# Side-chain chemistry at the interface of a minibinder and an EthD domain

A binder at this site on the EthD domain-containing protein of Auriculariales sp. MPI-PUGE-AT-0066 faced a mixed chemical problem: nonpolar side chains from the target's helices and strands lay alongside charged residues and backbone groups that need either water or a polar partner. The starting design was a 63-residue minibinder that met this surface with two helices. All structures and changes in binding described here came from prediction, not experiment.

Target sequence: MPHVAYFVYPNTPGARFDIEYYNTTHFQLLESHWKHLGLESWSVTSFAGDASAPYVAMGTIVWKDEQSAKIAMTPENGFDKILGDIPNYTDIKPIAFAGPQTARSA

Starting binder sequence: RKITKEELRFYKEIMVSIINAMFGGAEDEEDDDDEEEREELMELIEEIIIRTLQKIVEQFENQ

Predicted complex (target, then binder):
Amino acid sequence: MPHVAYFVYPNTPGARFDIEYYNTTHFQLLESHWKHLGLESWSVTSFAGDASAPYVAMGTIVWKDEQSAKIAMTPENGFDKILGDIPNYTDIKPIAFAGPQTARSA
Amino acid sequence: RKITKEELRFYKEIMVSIINAMFGGAEDEEDDDDEEEREELMELIEEIIIRTLQKIVEQFENQ
């Protein structure tokens, strides 16, 4: 069953979020470490057009199964480098949550 | 350069949140046969956290 992780960035007044870096450089780094580990897809959603939104952005990562996700998030598979890249695009601490994808279209 | 305490806390809090999201969950620990496995999982999680933080610190010090 596909396993999905969500990383949401609270809409914090005055905080920096470089969406172009996140979309490109950060996720290219992530793919370089995780593409061969059961990574199926990723997407980024921007909420910057809504000043009242609780989050400014969200990253979504889909793995083929839960075990693949757990293996990817280890220091052997670049977890330290992906976390270390965060200050290059934001000073916001993301909030993470994950679970099985129980239904989807197509 | 030397990582500050504030920078280290930043990474630690993010990593703990991610690990809890991925490895945390409703656990039924009332089964005695599962106690040893739960303890081994918690030790693995702590090792992942410590080793990841150590590698981040090394990246700062090797700049």

Each step mutated the template, meaning the best design up to that point, and was compared with it. Mutated positions always belong to the binder.

## Step 1. Positions 19, 22 and 51

Mutating I to P at position 19, M to F at 22 and R to E at 51 was predicted to be strongly deleterious, and the starting design remained the template. No reliable complex emerged. Binder I19 had touched target F79, binder M22 target A69, M73 and A98, and binder R51 had formed a salt bridge with target E76. Proline could have disrupted the first helix, the ring crowded its neighbours, or glutamate repelled E76.

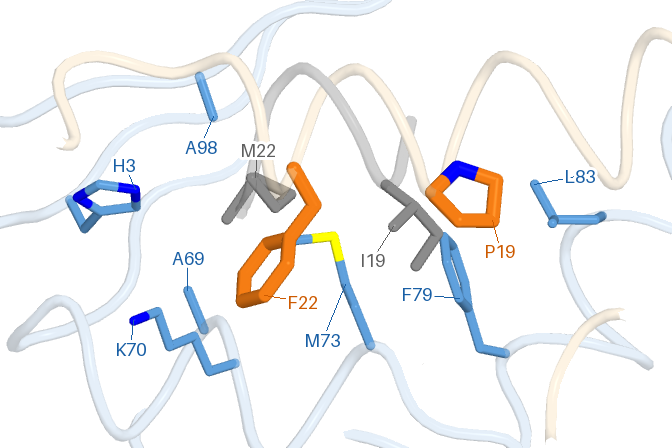
Binder mutations M to F at 22 and I to P at 19 near target A69, M73 and F79, with old side chains gray, new ones orange and target residues blue. Here and below, any dashes link polar atoms that lie close in one sampled model; the text counts only contacts that most of the models share.

## Step 2. Positions 19 and 56

For I to W at position 19 with I to H at 56, the predicted effect was sharply negative, and both were discarded. The isoleucines had rested against target F79 and against target D80 and L83, respectively. The variant could not be placed with confidence, so poor fit of the larger rings was only a possible cause.

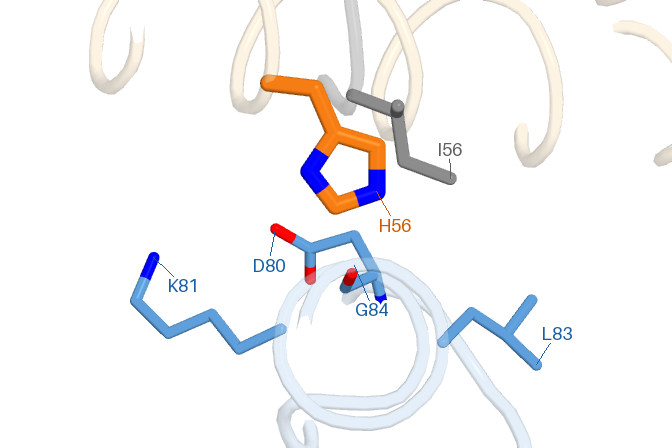
I to H at 56, overlaid on the template's pose, near target D80 and L83.

## Step 3. Positions 15 and 18

M to A at position 15 and I to T at 18 were together predicted to be very harmful, and were not kept. Binder M15 had covered target F79 and L83, while binder I18 lay among target F7, M73, F79 and A96. The new binding geometry was uncertain; shrinking neighbouring side chains at once may have removed too much nonpolar surface.

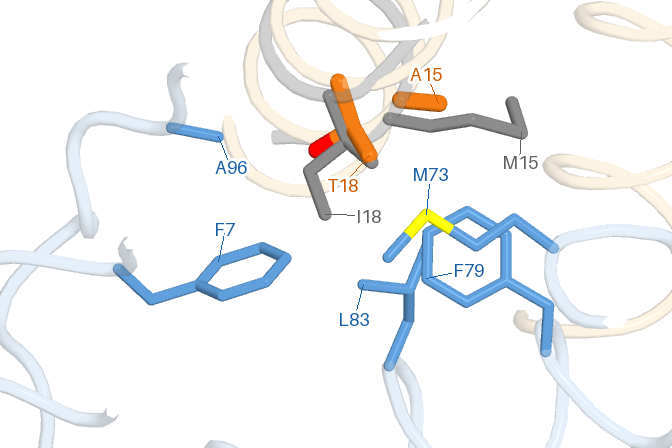
I to T at 18 and M to A at 15 near target F7, F79 and L83.

## Step 4. Positions 14, 18 and 55

Changing I to D at position 14, I to F at 18 and K to E at 55 was predicted to be severely deleterious, leaving the template unchanged and giving no dependable model. Aspartate put a charge where binder I14 had met target I86, K93 and P94, and phenylalanine added bulk beside target F7 and F79. Glutamate could not replace the hydrogen bond from binder K55 to the backbone of target P75, and may have repelled target D80.

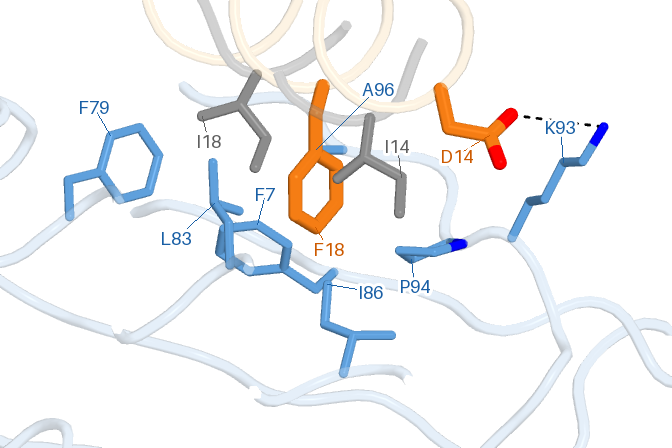
I to F at 18 and I to D at 14 near target F7, F79, I86 and P94.

## Step 5. Positions 23 and 41

F to Y at position 23 with L to K at 41 was predicted to be beneficial, and this variant became the template. Binder Y23 lay against target K70, as the phenylalanine had. Position 41 made no persistent target contact before or after, and binder I56 lost touch with target L83. More polar side chains may have suited exposed positions, but the contacts did not explain the gain.

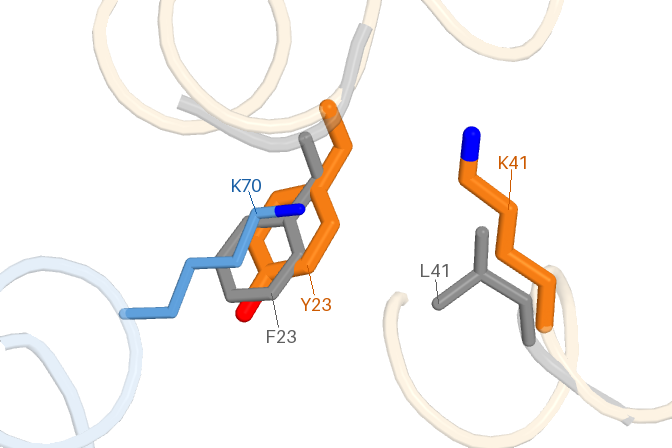
F to Y at 23 and L to K at 41, shown with target K70.

## Step 6. Positions 18 and 55

The predicted effect of I to T at position 18 and K to R at 55 was negative, so neither was retained. Binder T18 kept target F7, F79 and A96 and also reached M73, but brought a hydroxyl into nonpolar surroundings. Binder R55 preserved the hydrogen bond to target P75 while losing the salt bridge with target D80. Either difference could have contributed.

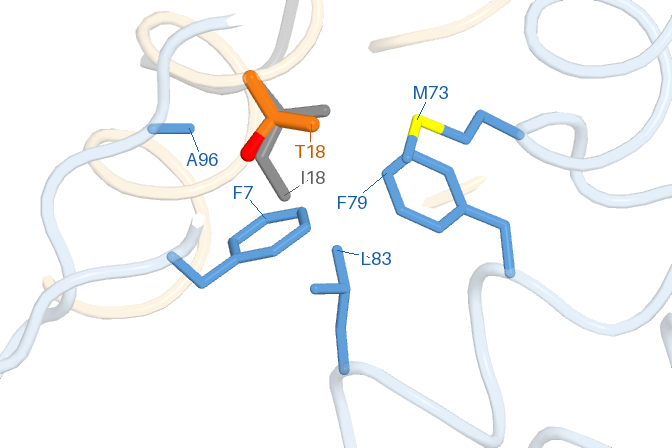
I to T at 18 among target F7, M73, F79 and A96.

## Step 7. Positions 42 and 55

M to L at position 42 and K to R at 55 were predicted to be neutral, and the template stood. Position 42 stayed clear of the target, and binder F10 gained contact with target I92. Binder R55 again lacked the salt bridge to target D80, which suggested that threonine had been the likelier liability in step 6.

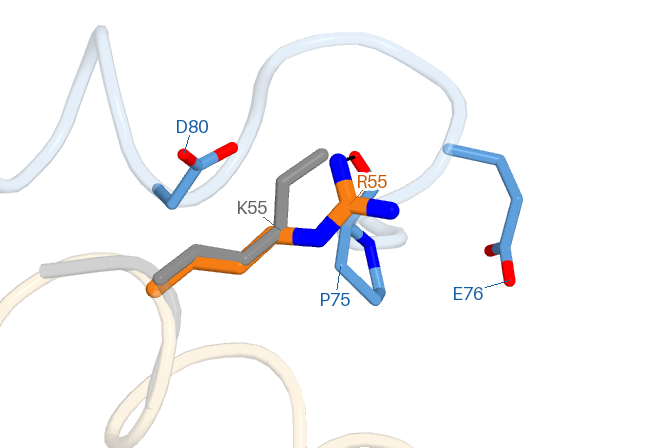
K to R at 55 near target P75, E76 and D80.

## Step 8. Positions 22, 51 and 59

Together, M to Q at position 22, R to K at 51 and Q to H at 59 were predicted to be harmful and were dropped. Binder Q22 kept target M73 but exchanged A69 for K70. Binder K51 lost the salt bridge to target E76, and binder H59 the hydrogen bond to target D80. The first helix also seemed to shift, with binder I18 gaining target M73, F97 and A98 as binder F10, Y11 and I14 loosened around target I86 and P87. No single cause could be isolated.

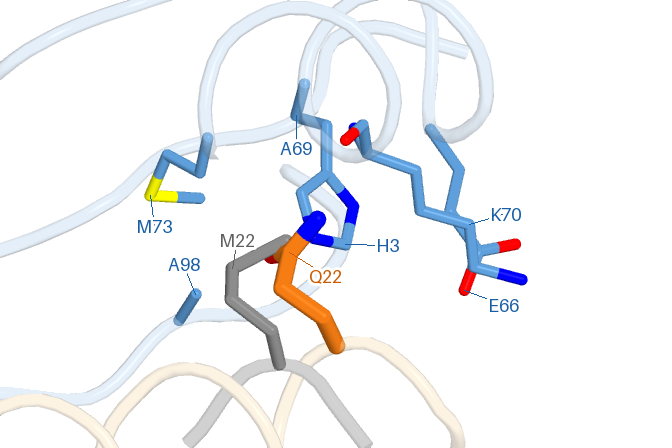
M to Q at 22 near target A69, K70 and M73.

## Step 9. Positions 22 and 59

With M to I at position 22 and Q to M at 59, the predicted effect was negligible, and the template was kept. Binder I22 touched target K70 and M73, much as glutamine had, but was nonpolar. Binder M59 only grazed target D80 and G84, so the hydrogen bond to D80 appeared dispensable.

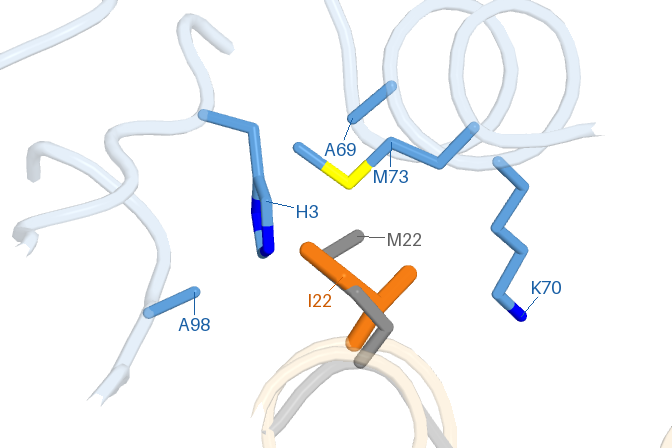
M to I at 22 near target A69, K70 and M73.

## Step 10. Positions 10, 13 and 22

F to Y at position 10, E to M at 13 and M to R at 22 were predicted to be highly deleterious and were rejected. No trustworthy binding mode was found. The mutations added a hydroxyl to the ring facing target I86 and P87, removed the acid paired with target K93, and placed a charge by target A69 and M73. Lost charge pairing and a buried charge were both plausible costs.

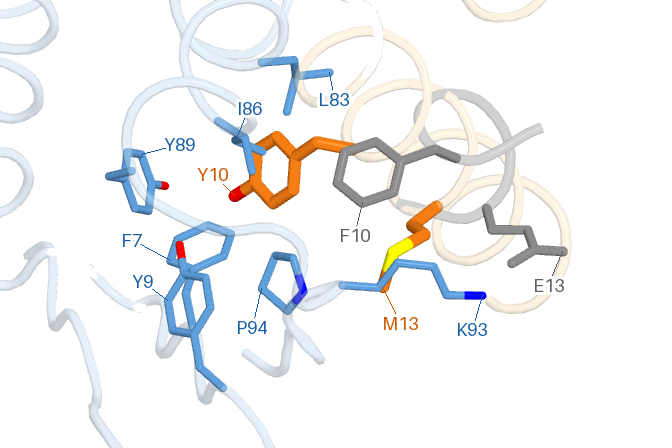
F to Y at 10 and E to M at 13, overlaid on the template's pose, near target I86, K93 and P94.

## Step 11. Positions 13, 15 and 60

E to D at position 13, M to A at 15 and F to Y at 60 were predicted to be helpful, and all passed into a new template. Binder D13 kept the salt bridge with target K93 on a shorter side chain. Binder A15 gave up target F79 and only brushed L83, while binder I19 gained F79 and binder F10 gained target D91. Position 60 had no lasting target contact. Alanine may have let the helix settle differently, although credit could not be apportioned; unlike in step 3, binder I18 was intact.

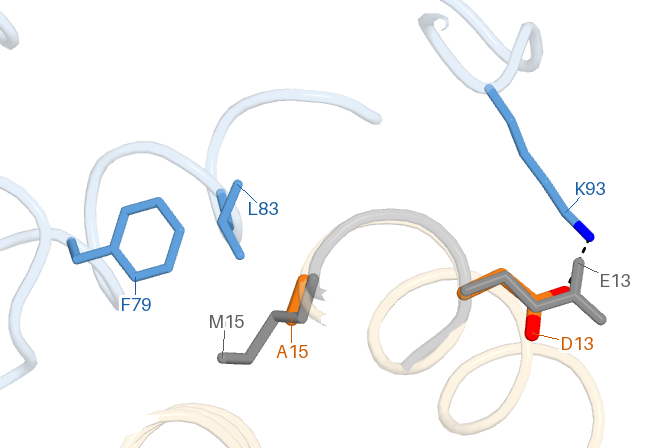
E to D at 13 and M to A at 15 near target F79, L83 and K93.

## Step 12. Positions 10 and 11

F to W at position 10 with Y to F at 11 was predicted to be harmless but no improvement, and was not adopted. Binder W10 retained target D91 and K93 while leaving I86 and P87. Binder F11 covered target L83, G84 and P87 as tyrosine had, implying little need for the hydroxyl.

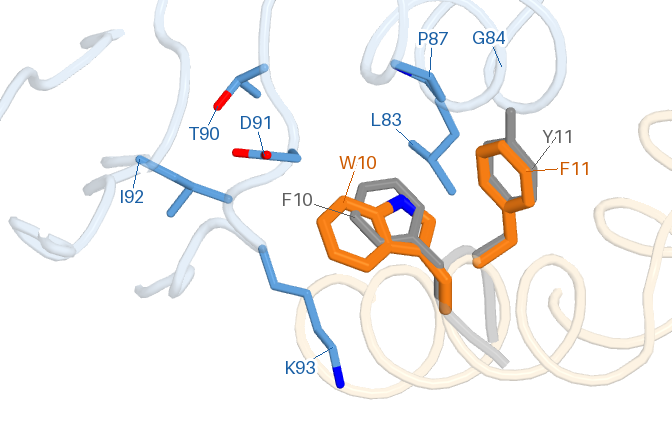
F to W at 10 and Y to F at 11 near target L83, P87, D91 and K93.

## Step 13. Positions 55 and 59

The template also remained after K to R at position 55 and Q to M at 59, which were predicted to be neutral. Binder R55 reproduced lysine's contacts, including the hydrogen bond to target P75. Binder M59 traded a hydrogen bond with target D80 for packing against D80 and K81, apparently an even exchange.

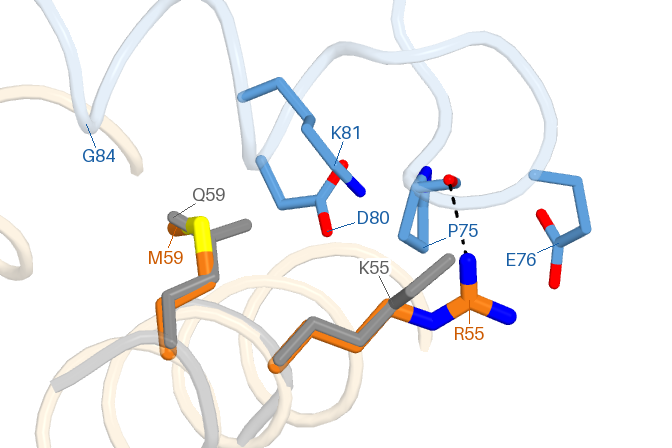
K to R at 55 and Q to M at 59 near target P75, D80 and K81.

## Step 14. Positions 22 and 54

M to I at position 22 and Q to E at 54 had no clear predicted effect and were set aside. Binder I22 added target K70 to A69 and M73, while position 54 remained off the interface. Binder I18 and I19 reached target M73, and binder Y23 hydrogen-bonded to the backbone of target K70, yet these additions brought no evident advantage.

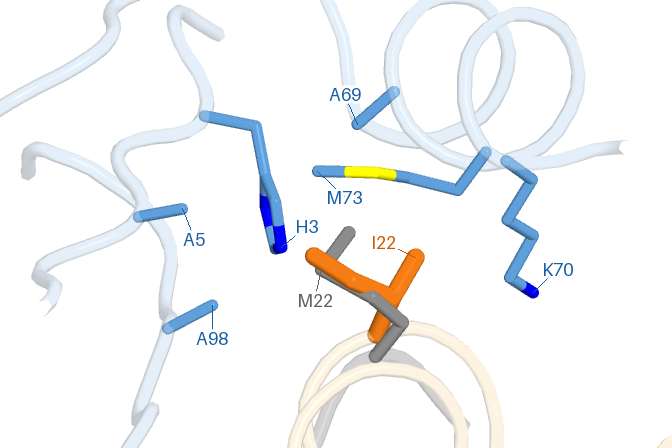
M to I at 22 beside target A69, K70 and M73.

## Step 15. Positions 20, 22 and 35

N to M at position 20, M to I at 22 and E to P at 35 were predicted to be neutral and were not carried forward. Positions 20 and 35 did not engage the target, which may explain their tolerance. Binder I22 and Y23 behaved as in step 14, binder I18 again reached target M73, and binder I56 regained target L83.

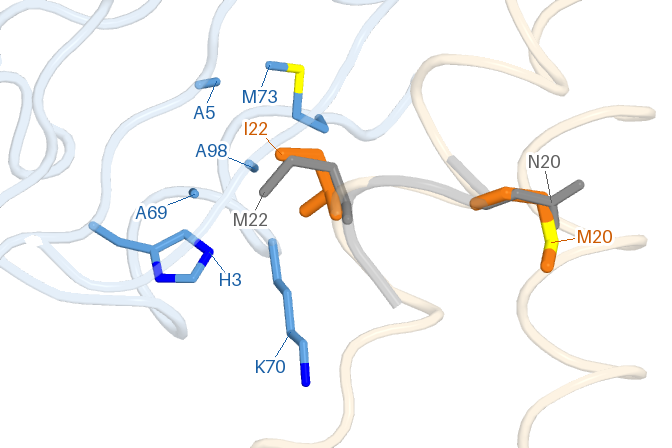
M to I at 22 and N to M at 20, shown with target A69, K70 and M73.

## Step 16. Positions 11, 22 and 56

The predicted effect of Y to S at position 11, M to E at 22 and I to N at 56 was strongly negative, and the template was retained. The complex could not be modelled reliably. Serine removed the ring over target L83, G84 and P87, glutamate brought charge to target A69 and M73, and asparagine replaced the isoleucine against target D80. The combined loss of nonpolar surface was a likely cause.

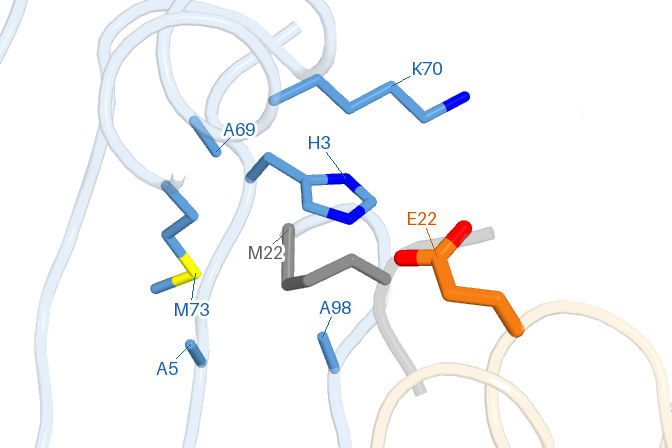
M to E at 22, overlaid on the template's pose, near target A69 and M73.

## Step 17. Positions 15, 21 and 48

A to P at position 15, A to K at 21 and I to V at 48 were predicted to be extremely harmful and were abandoned. With the arrangement unresolved, explanations were tentative. Proline may have distorted the first helix, and lysine may not have fitted where binder A21 met target A96 and F97. Valine, shortening the side chain against target T74, was chemically the mildest change.

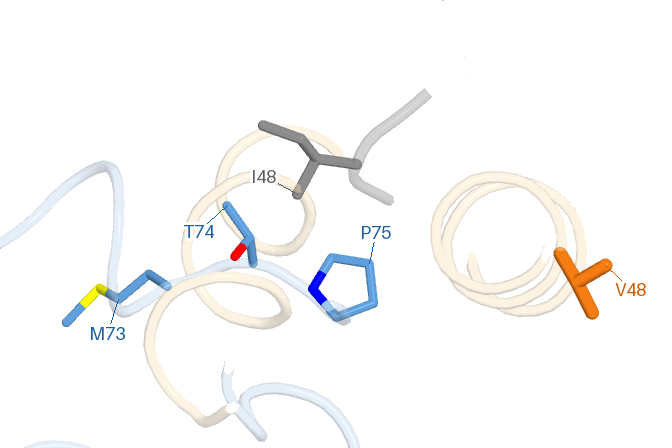
I to V at 48, overlaid on the template's pose, near target M73, T74 and P75.

## Step 18. Positions 19, 22 and 55

I to L at position 19, M to I at 22 and K to R at 55 were predicted to be neutral, so the template stayed. Binder L19 kept target F79. Binder I22 exchanged target M73 for K70, while binder I18 picked up M73 and binder I56 target L83. Binder R55 added a salt bridge with target E76. These conservative replacements seemed merely to redistribute contacts.

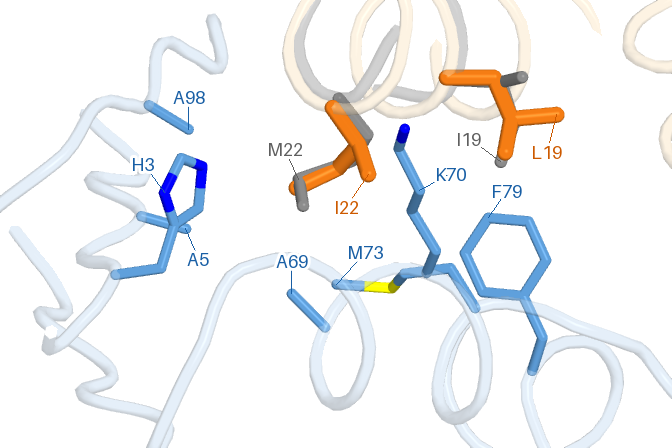
M to I at 22 and I to L at 19 near target A69, K70, M73 and F79.

## Step 19. Positions 11 and 18

Y to H at position 11 with I to T at 18 was predicted to make little difference and was not taken up. Binder H11 kept target G84 and P87 but lost L83, and binder T18 kept target F7 and F79 while exchanging A96 for M73. The contacts did not explain why threonine was tolerated here, unlike in the variants of steps 3 and 6; its effect may have depended on the surrounding sequence.

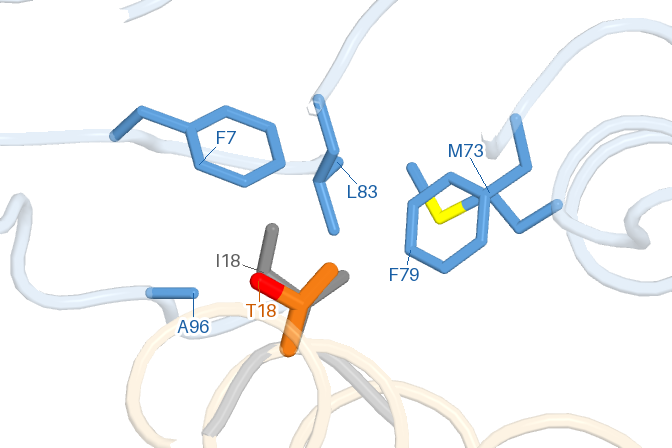
I to T at 18 near target F7, M73, F79 and A96.

## The resulting design

The best design was that of step 11, which combined F to Y at position 23 and L to K at 41 with E to D at 13, M to A at 15 and F to Y at 60. Its interface was modelled with confidence, and it was predicted to be a large improvement on the starting design.

Final binder sequence: RKITKEELRFYKDIAVSIINAMYGGAEDEEDDDDEEEREEKMELIEEIIIRTLQKIVEQYENQ

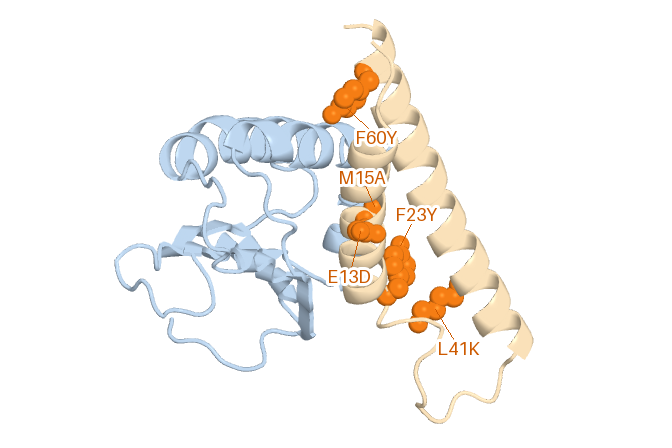
The whole final complex, with the target pale blue, the binder pale orange and side chains that differ from the start as orange spheres.

## What the predictions favored at this site

The predictions favored a largely nonpolar first helix: aromatic rings at binder positions 10 and 11 around target P87, and medium-sized aliphatic side chains at 14, 18, 19 and 22, spanning target I86, F7, F79 and M73. Isoleucine was the safer choice at 18, while methionine and isoleucine both served at 22. The best design also had alanines at 15 and 21 and tyrosine at 23 against target K70.

Polar contacts flanked this core. The favored pattern was an acid at binder position 13 for target K93, arginine at 51 for target E76, and lysine or arginine at 55 for the backbone of target P75. Binder I48, T52 and I56 completed the second helix's footprint, and position 59 accepted glutamine or methionine.

Because mutations were always combined, the warnings remained inferences. The predictions disfavored variants with proline in the first helix, charge at 14, 21 or 22, large rings at 18, 19 or 22, polar replacements at 56, or acids at 51 and 55 facing the target's E76 and D80.